Editing a nanobody against a Bacillaceae glyoxalase-family protein

The target is a glyoxalase/fosfomycin resistance/dioxygenase domain-containing protein from Bacillaceae.

Target sequence: MKQSLLRIGSTYLPVMDVKRATEWYVSNLNAELSYLDQDKAILNMAHQSIFLVKAQEKECANFYDREGKEHFSLTFEVDGLRELEMLREEFLSKNMKVGELENRGHTGRNFVFYDLDGNMFDVWSEISPEFKERYLVPDPISEESTE

Starting nanobody, numbered sequentially rather than by an antibody scheme: QVQLVESGGGLVQPGGSLRLSCVASGFTDDEDDIVIQGWFRQAPGKEREGLSRILLNESDSTSYSDSVKGRFTISRDNAKNTVYLQMNSLKPEDTAVYYCARKVYDADEGTTPDYWGQGTQVTVSS

Folding the sequences together gives this model.
Amino acid sequence: MKQSLLRIGSTYLPVMDVKRATEWYVSNLNAELSYLDQDKAILNMAHQSIFLVKAQEKECANFYDREGKEHFSLTFEVDGLRELEMLREEFLSKNMKVGELENRGHTGRNFVFYDLDGNMFDVWSEISPEFKERYLVPDPISEESTE
Amino acid sequence: QVQLVESGGGLVQPGGSLRLSCVASGFTDDEDDIVIQGWFRQAPGKEREGLSRILLNESDSTSYSDSVKGRFTISRDNAKNTVYLQMNSLKPEDTAVYYCARKVYDADEGTTPDYWGQGTQVTVSS
Repeated sequence: MKQSLLRIGSTYLPVMDVKRATEWYVSNLNAELSYLDQDKAILNMAHQSIFLVKAQEKECANFYDREGKEHFSLTFEVDGLRELEMLREEFLSKNMKVGELENRGHTGRNFVFYDLDGNMFDVWSEISPEFKERYLVPDPISEESTE
Repeated sequence: QVQLVESGGGLVQPGGSLRLSCVASGFTDDEDDIVIQGWFRQAPGKEREGLSRILLNESDSTSYSDSVKGRFTISRDNAKNTVYLQMNSLKPEDTAVYYCARKVYDADEGTTPDYWGQGTQVTVSS
């Protein structure tokens, strides 16, 4: 109602070279650059503010699960399997490091990709219902919404 | 001191082609800067629409809006400080004033304001 956390406002990613990483995000993920200095960049993409922060070599946002496997900290969404497959092929054509298309035993499909610094990201073919209702509901053309 | 000047607009029949040029002068970029130039257009009574942008680095990474992808190509000639927009398969709905814009992100001096050219008219009419 009034004094709770409203949303995740920003995500922070460690990078070794701020300028090089920024150019990579702009070029490969079509990020919008809004701020740059020697220690950080602020990007807008995927409805989020993303900070690239200068960090030491080998720092990344990944964690290790209890089996010691490297794990992503966040998931990007796309709208459907076709969009997921097209995006994966686009990333491959750009020589990005991209994982296999996965069936993880839930609705939809996934793949992972990595930035220059090894930050691991998940991509999922499904959109959260709240986001879809709020931002992606098509306008009625000349008829009532069918659902 | 700094300036962007568009040229190459005019009247063309549907299906035709035009090449717009944007000459940049007076800009002093260093190796720590990130420089992005883009093309925009505005038809009467409509909002300004981004069409294409180019990241001015060794790779010249480009992107396009869906409305022009496949028909328009952004490119540059670094020796002439010029960015081009090649417009093919022009349609009446491409009629607008076309603007180039430049944004420089300077790690030491901070972000500068966007720079805009004066615009060049493109009219596609039978």

All structures and effects on binding described here are computed, not measured.

What does D33Y+N57D+S61Q+Y105N do to the starting nanobody? Predicted affinity falls sharply, and the starting design remains the parent sequence. In that design, CDR3's Tyr105 lies against target Leu33, Ser34 and Leu36 and hydrogen-bonds to the Leu33 backbone, while CDR2's Ser61 hydrogen-bonds to target Ser27. Binder Asp33 and Asn57 only graze the target. The variant cannot be placed reliably. Losing the aromatic ring is a plausible cause, but the four edits are not separated.

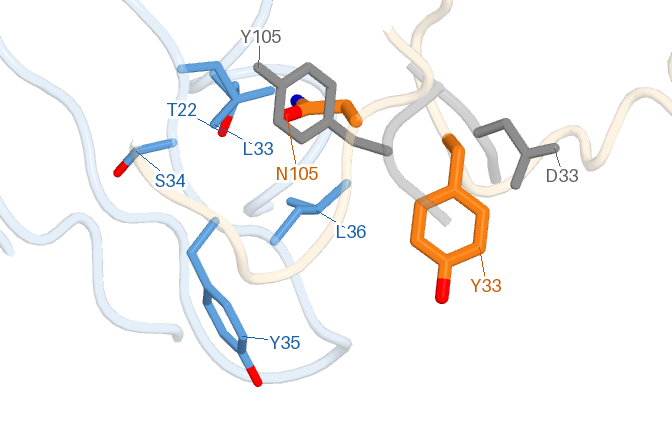
Y105N and D33Y overlaid on the parent's pose, with old side chains gray, new ones orange, and target Thr22 and Leu33 to Leu36 blue. Here and below, any dashes link polar atoms that lie close in one sampled model; the text goes by what most predictions agree on, which may be fewer bonds.

How does R53H, in CDR2, fare? It is predicted to bind more weakly. Binder Arg53 hydrogen-bonds to target Asn30 and to the backbone of target Val26, a helix residue. With histidine, no dependable binding arrangement emerges, perhaps because the shorter side chain cannot reach both partners.

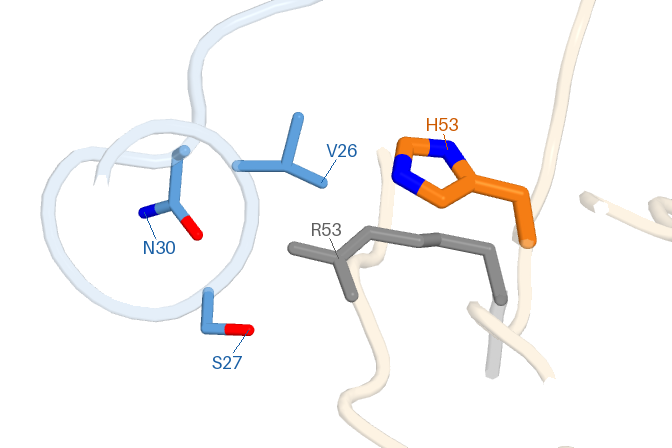
R53H with target Val26, Ser27 and Asn30.

What happens with Y105L? The edit is computed to be unfavorable. Leucine keeps contact with target Leu33 and gains Tyr35, but gives up Ser34, Leu36 and the backbone hydrogen bond. Binder Ile34 also loses its contact with target Glu23. A branched aliphatic side chain seems to cover this strand less well than a flat ring.

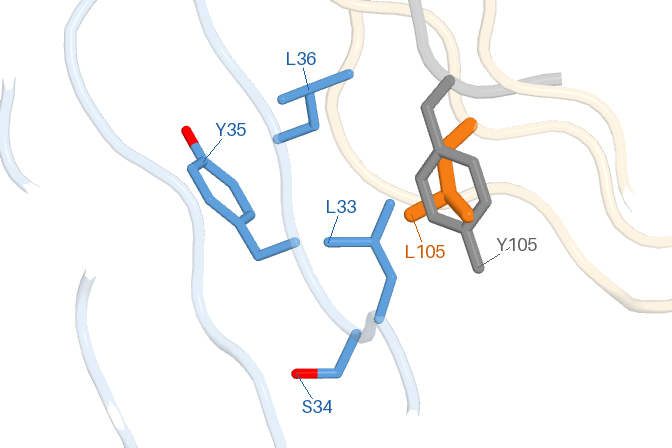
Y105L with target Leu33 to Leu36.

What comes of N57K+A107M? Predicted affinity is essentially unchanged, so neither edit is kept. In CDR3, Ala107 rests against target Asp37 and Gln38. Methionine adds target Val18, Lys19 and Leu36, plus a backbone-to-backbone hydrogen bond with Gln38. Binder Lys57, like the asparagine before it, only skims the surface. Broader contact need not mean a better design, though the two edits could be offsetting each other.

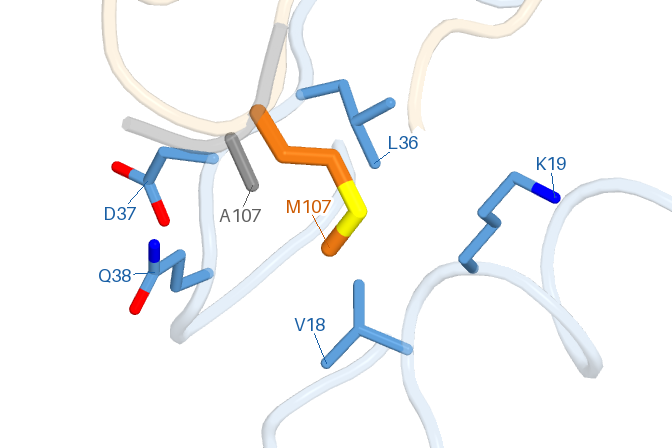
A107M with target Val18, Lys19 and Leu36 to Gln38.

How does I34M+T111Y compare with the parent sequence? It is predicted to bind far more weakly. CDR1's Ile34 bridges the target's helix (Lys19, Thr22, Glu23) and strand (Leu33, Leu36), whereas CDR3's Thr111 merely brushes the strand. The variant has no trustworthy placement. Flexible methionine may fit that junction poorly, or the new tyrosine may crowd the strand.

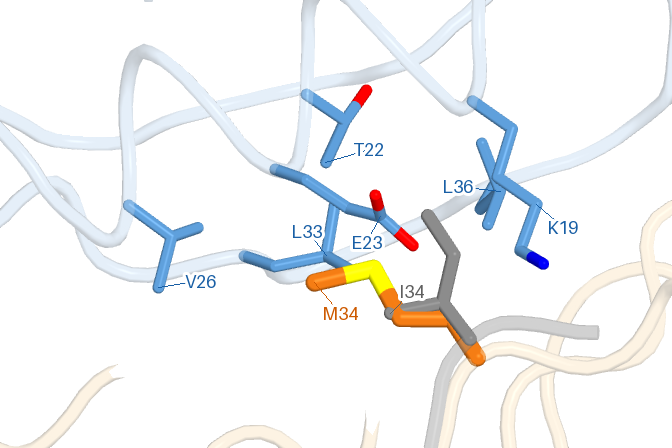
I34M with target Lys19, Thr22, Glu23, Val26, Leu33 and Leu36.

What is the effect of E31W+R53F? The pair is computed to be strongly unfavorable, and the geometry of the complex becomes uncertain. CDR1's Glu31 has only marginal contact with target Lys19. Phenylalanine cannot supply binder Arg53's side-chain hydrogen bonds to target Val26 and Asn30, which is a likely cost, although the bulky tryptophan may contribute.

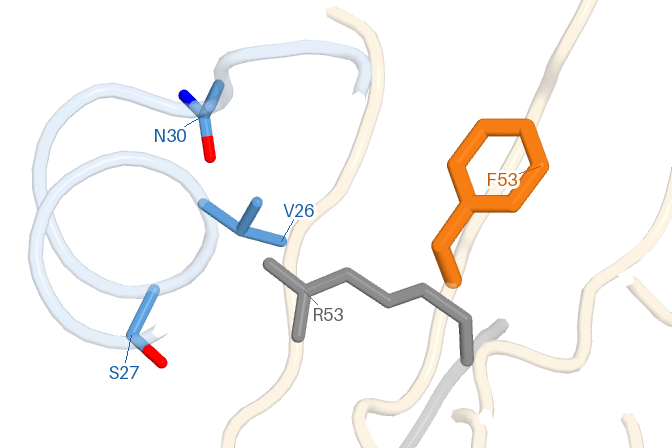
R53F with target Val26, Ser27 and Asn30.

What does Y105R do? Predicted affinity falls steeply. The tyrosine's contacts along target Leu33, Ser34 and Leu36 give way to a complex with no well-defined arrangement. Arginine is large, but its charged, flexible side chain is probably a poor partner for these leucines.

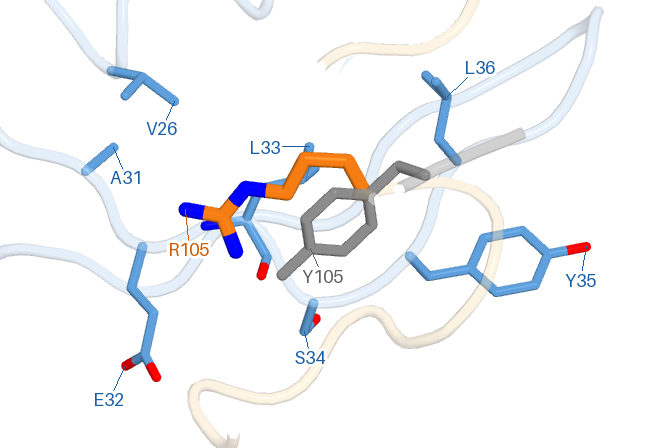
Y105R overlaid on the parent's pose, with target Val26 and Ala31 to Leu36.

How does I36V+N57Y turn out? The variant is predicted to bind much more weakly and cannot be positioned with confidence. In the parent sequence, CDR1's Ile36 only grazes target Val26, and CDR2's Asn57 only grazes target Glu23. Such light contacts do not explain so large a loss.

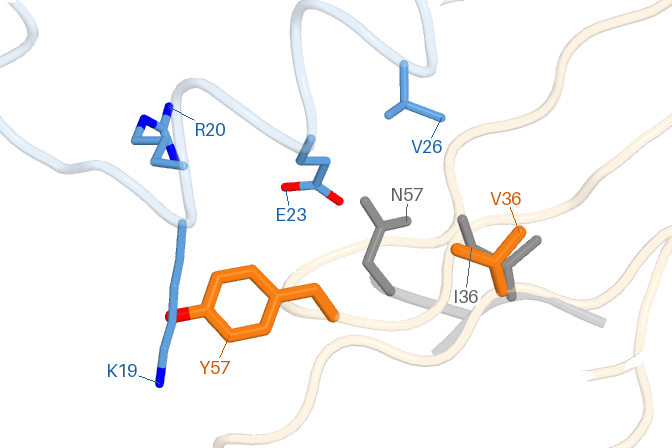
N57Y and I36V with target Lys19, Arg20, Glu23 and Val26.

What follows from D33T, in CDR1? Predicted affinity rises, and this variant becomes the parent sequence. Aspartate and threonine both make only glancing contact with target Lys19, so the local contacts do not account for the gain. The edit might act indirectly, by adjusting the loop that carries binder Ile34.

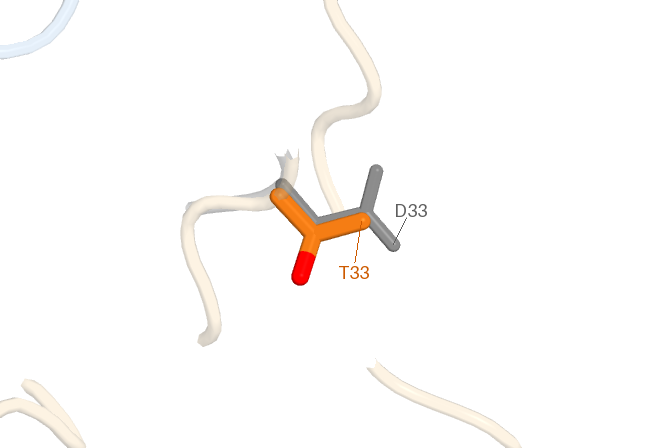
D33T, with no target residue near enough to draw.

What does I36L+S61K+Y105F+A107G do to the new parent sequence? Predicted affinity falls a long way, and no reliable complex is found. Beforehand, binder Ile36 brushes target Val26, binder Ser61 rests on target Ser27, and binder Tyr105 covers the strand. Binder Ala107 now meets target Leu36, Asp37 and Gln38 and shares a backbone hydrogen bond with Gln38. Glycine could loosen CDR3, or lysine could crowd the helix, but this step isolates neither.

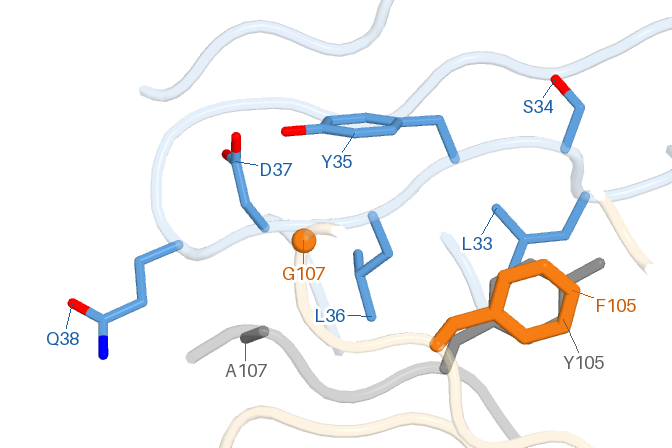
Y105F and A107G with target Leu33 to Gln38.

And D32N+D60G+Y105F+A107Q? This combination is computed to be highly unfavorable. It changes both CDR3 residues that lie along target Leu33 to Gln38, as well as binder Asp32, which skims target Lys19, and binder Asp60, which has no persistent contact. The variant's placement is too uncertain to show what is lost. Removing two negative charges or altering loop shape could each matter.

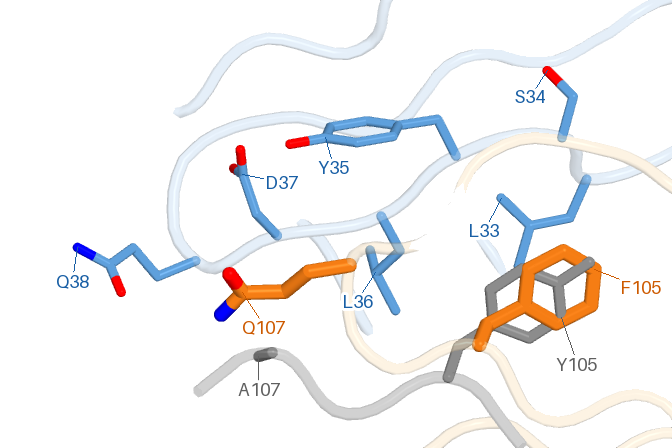
Y105F and A107Q with target Leu33 to Gln38.

What happens with Y105F+T112K? The variant is predicted to bind more tightly, and both edits join the parent sequence. Phenylalanine lacks tyrosine's hydrogen bond to the target Leu33 backbone, but lies across target Leu33, Ser34, Leu36 and now Tyr35. CDR3 position 112 makes no lasting contact before or after. Neither edit can take sole credit, but the hydroxyl appears dispensable, and Y105F alone is unlikely to explain the previous two steps.

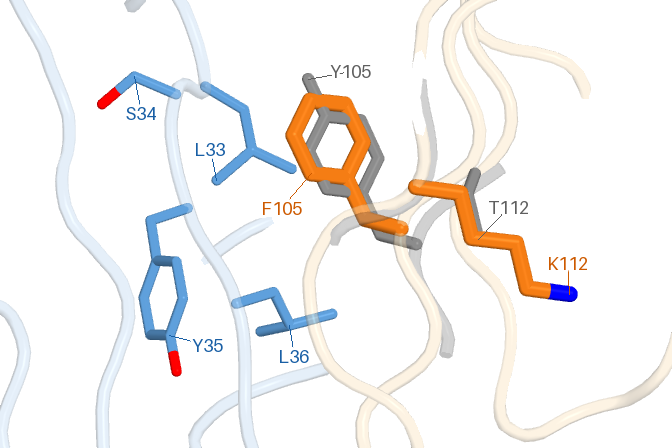
Y105F and T112K with target Leu33 to Leu36.

How does N57A fare? Predicted affinity falls. Binder Asn57 lightly touches target Glu23 and Ser27, whereas alanine makes no consistent contact. A longer polar side chain may suit this edge of the helix, which would fit the earlier tolerance of lysine alongside A107M. The aspartate and tyrosine variants fare badly, but their other edits obscure why.

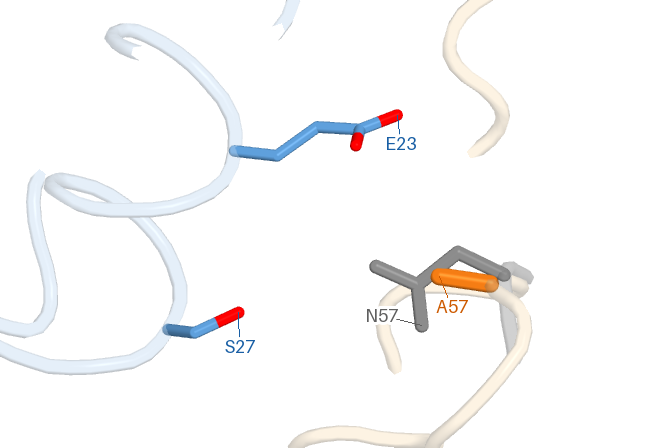
N57A with target Glu23 and Ser27.

What is the result of D106L, in CDR3? It is computed to be unfavorable. Either side chain only brushes target Leu36, so the contacts leave the loss unexplained. Placing a hydrophobic residue near a target leucine does not necessarily make the two pack together.

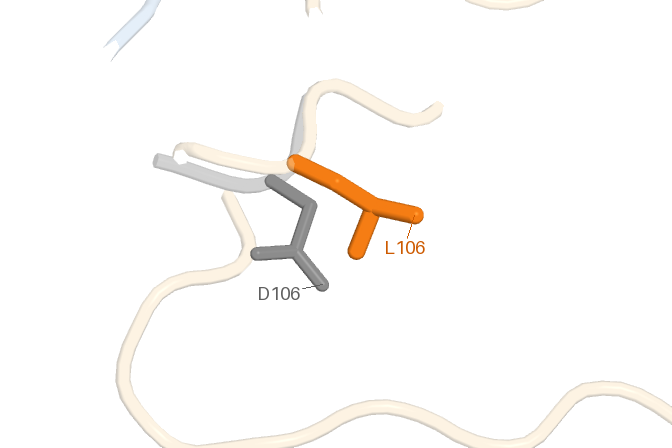
D106L, with no target residue near enough to draw.

What does R53L do? The variant is predicted to bind far more weakly. Leucine has no stable contact with the target, so the hydrogen bonds to target Val26 and Asn30 vanish. Binder Ser63 also loses its bond to Asn30, and a bond gained between binder Ser61 and target Ser27 does not compensate. Together with the histidine and phenylalanine variants, this suggests that the site needs both arginine's reach and its hydrogen-bond donors.

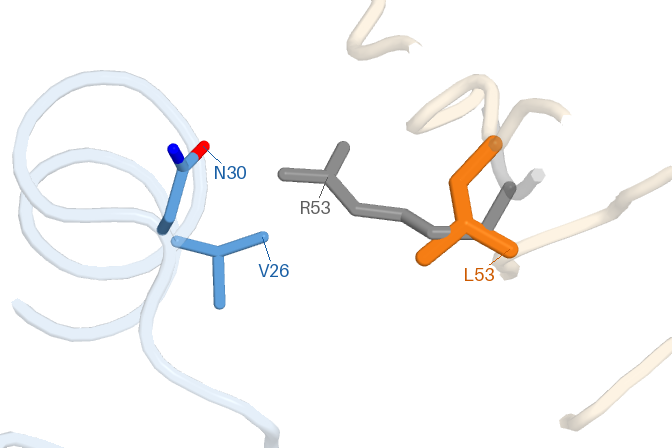
R53L with target Val26 and Asn30.

What comes of E31I? Predicted affinity holds roughly level, and the edit is not kept. In the current parent sequence, binder Glu31 hydrogen-bonds through its backbone to target Lys19, while isoleucine only grazes that residue. The bond appears to contribute little.

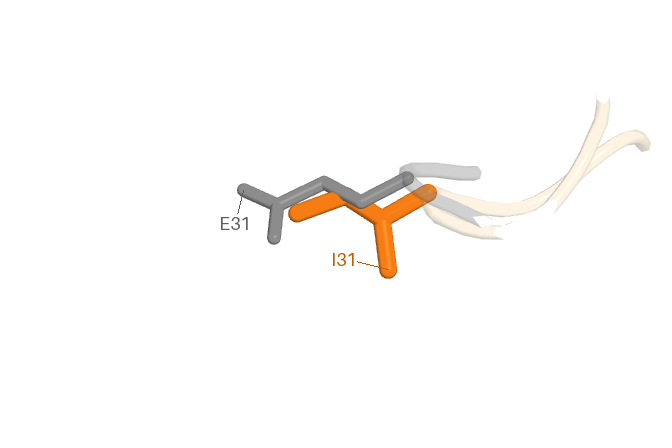
E31I, with no target residue near enough to draw.

How does E31D+Q37M+A107Q+P113S compare? Predicted affinity rises, and all four edits are kept. Binder Gln107 retains alanine's contacts with target Leu36 and Asp37 and its backbone bond with Gln38. It adds packing against Gln38 and a hydrogen bond to the Asp37 backbone. Binder Asp31 only brushes target Lys19, without the former bond, and binder positions 37 and 113 have no regular contact either way. Glutamine's amide offers a plausible explanation, but it is not tested alone, and A107Q also appears in an earlier, much poorer combination.

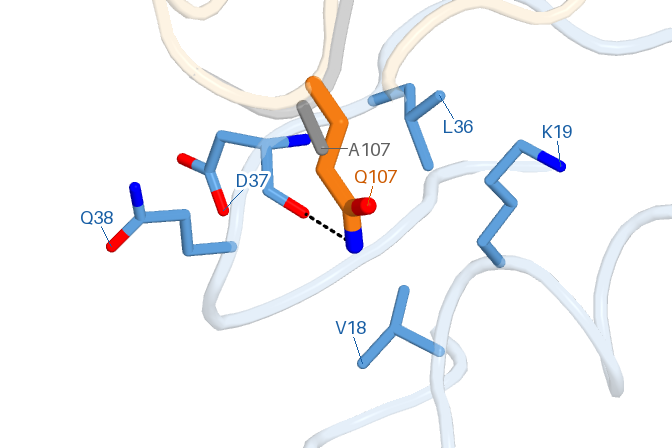
A107Q with target Val18, Lys19 and Leu36 to Gln38.

The best design carries E31D+D33T+Q37M+Y105F+A107Q+T112K+P113S. It is predicted to bind far more tightly than the starting nanobody, with a confidently modelled interface.

Its sequence: QVQLVESGGGLVQPGGSLRLSCVASGFTDDDDTIVIMGWFRQAPGKEREGLSRILLNESDSTSYSDSVKGRFTISRDNAKNTVYLQMNSLKPEDTAVYYCARKVFDQDEGTKSDYWGQGTQVTVSS

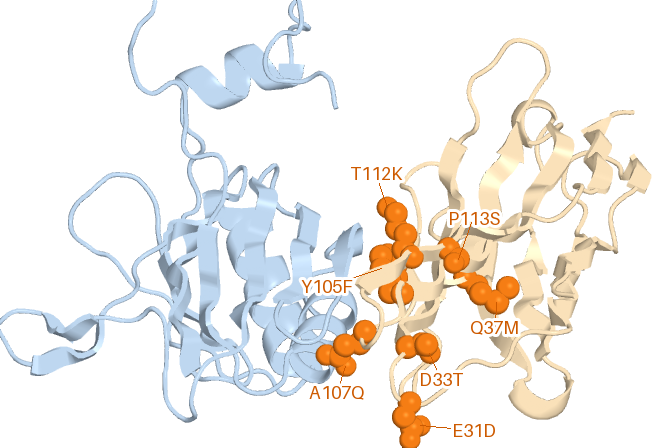
The whole final complex, with the target pale blue, the binder pale orange, and side chains that differ from the start as orange spheres.

The predictions favor a binder that spans the target's helix, strand and adjoining loops. Binder Ile34 supplies a branched hydrophobic side chain between helix and strand, while binder Leu55 and Ser61 lie along the helix. Binder position 53 favors arginine, which bonds to the target Val26 backbone and shares target Asn30 with framework Ser63. Binder position 105 favors an aromatic ring over target Leu33 to Leu36, with no need for a hydroxyl. At the target's Asp37 and Gln38 loop, the best design uses the hydrogen-bonding side chains of binder Gln107 and Asp108. On the rim, threonine is favored over aspartate at binder position 33.

The predictions argue against replacing binder Arg53, removing the ring at 105, trimming Asn57 to alanine or putting leucine at 106. Binder Ile34 and Ile36 also call for caution, although their edits are tested only alongside others.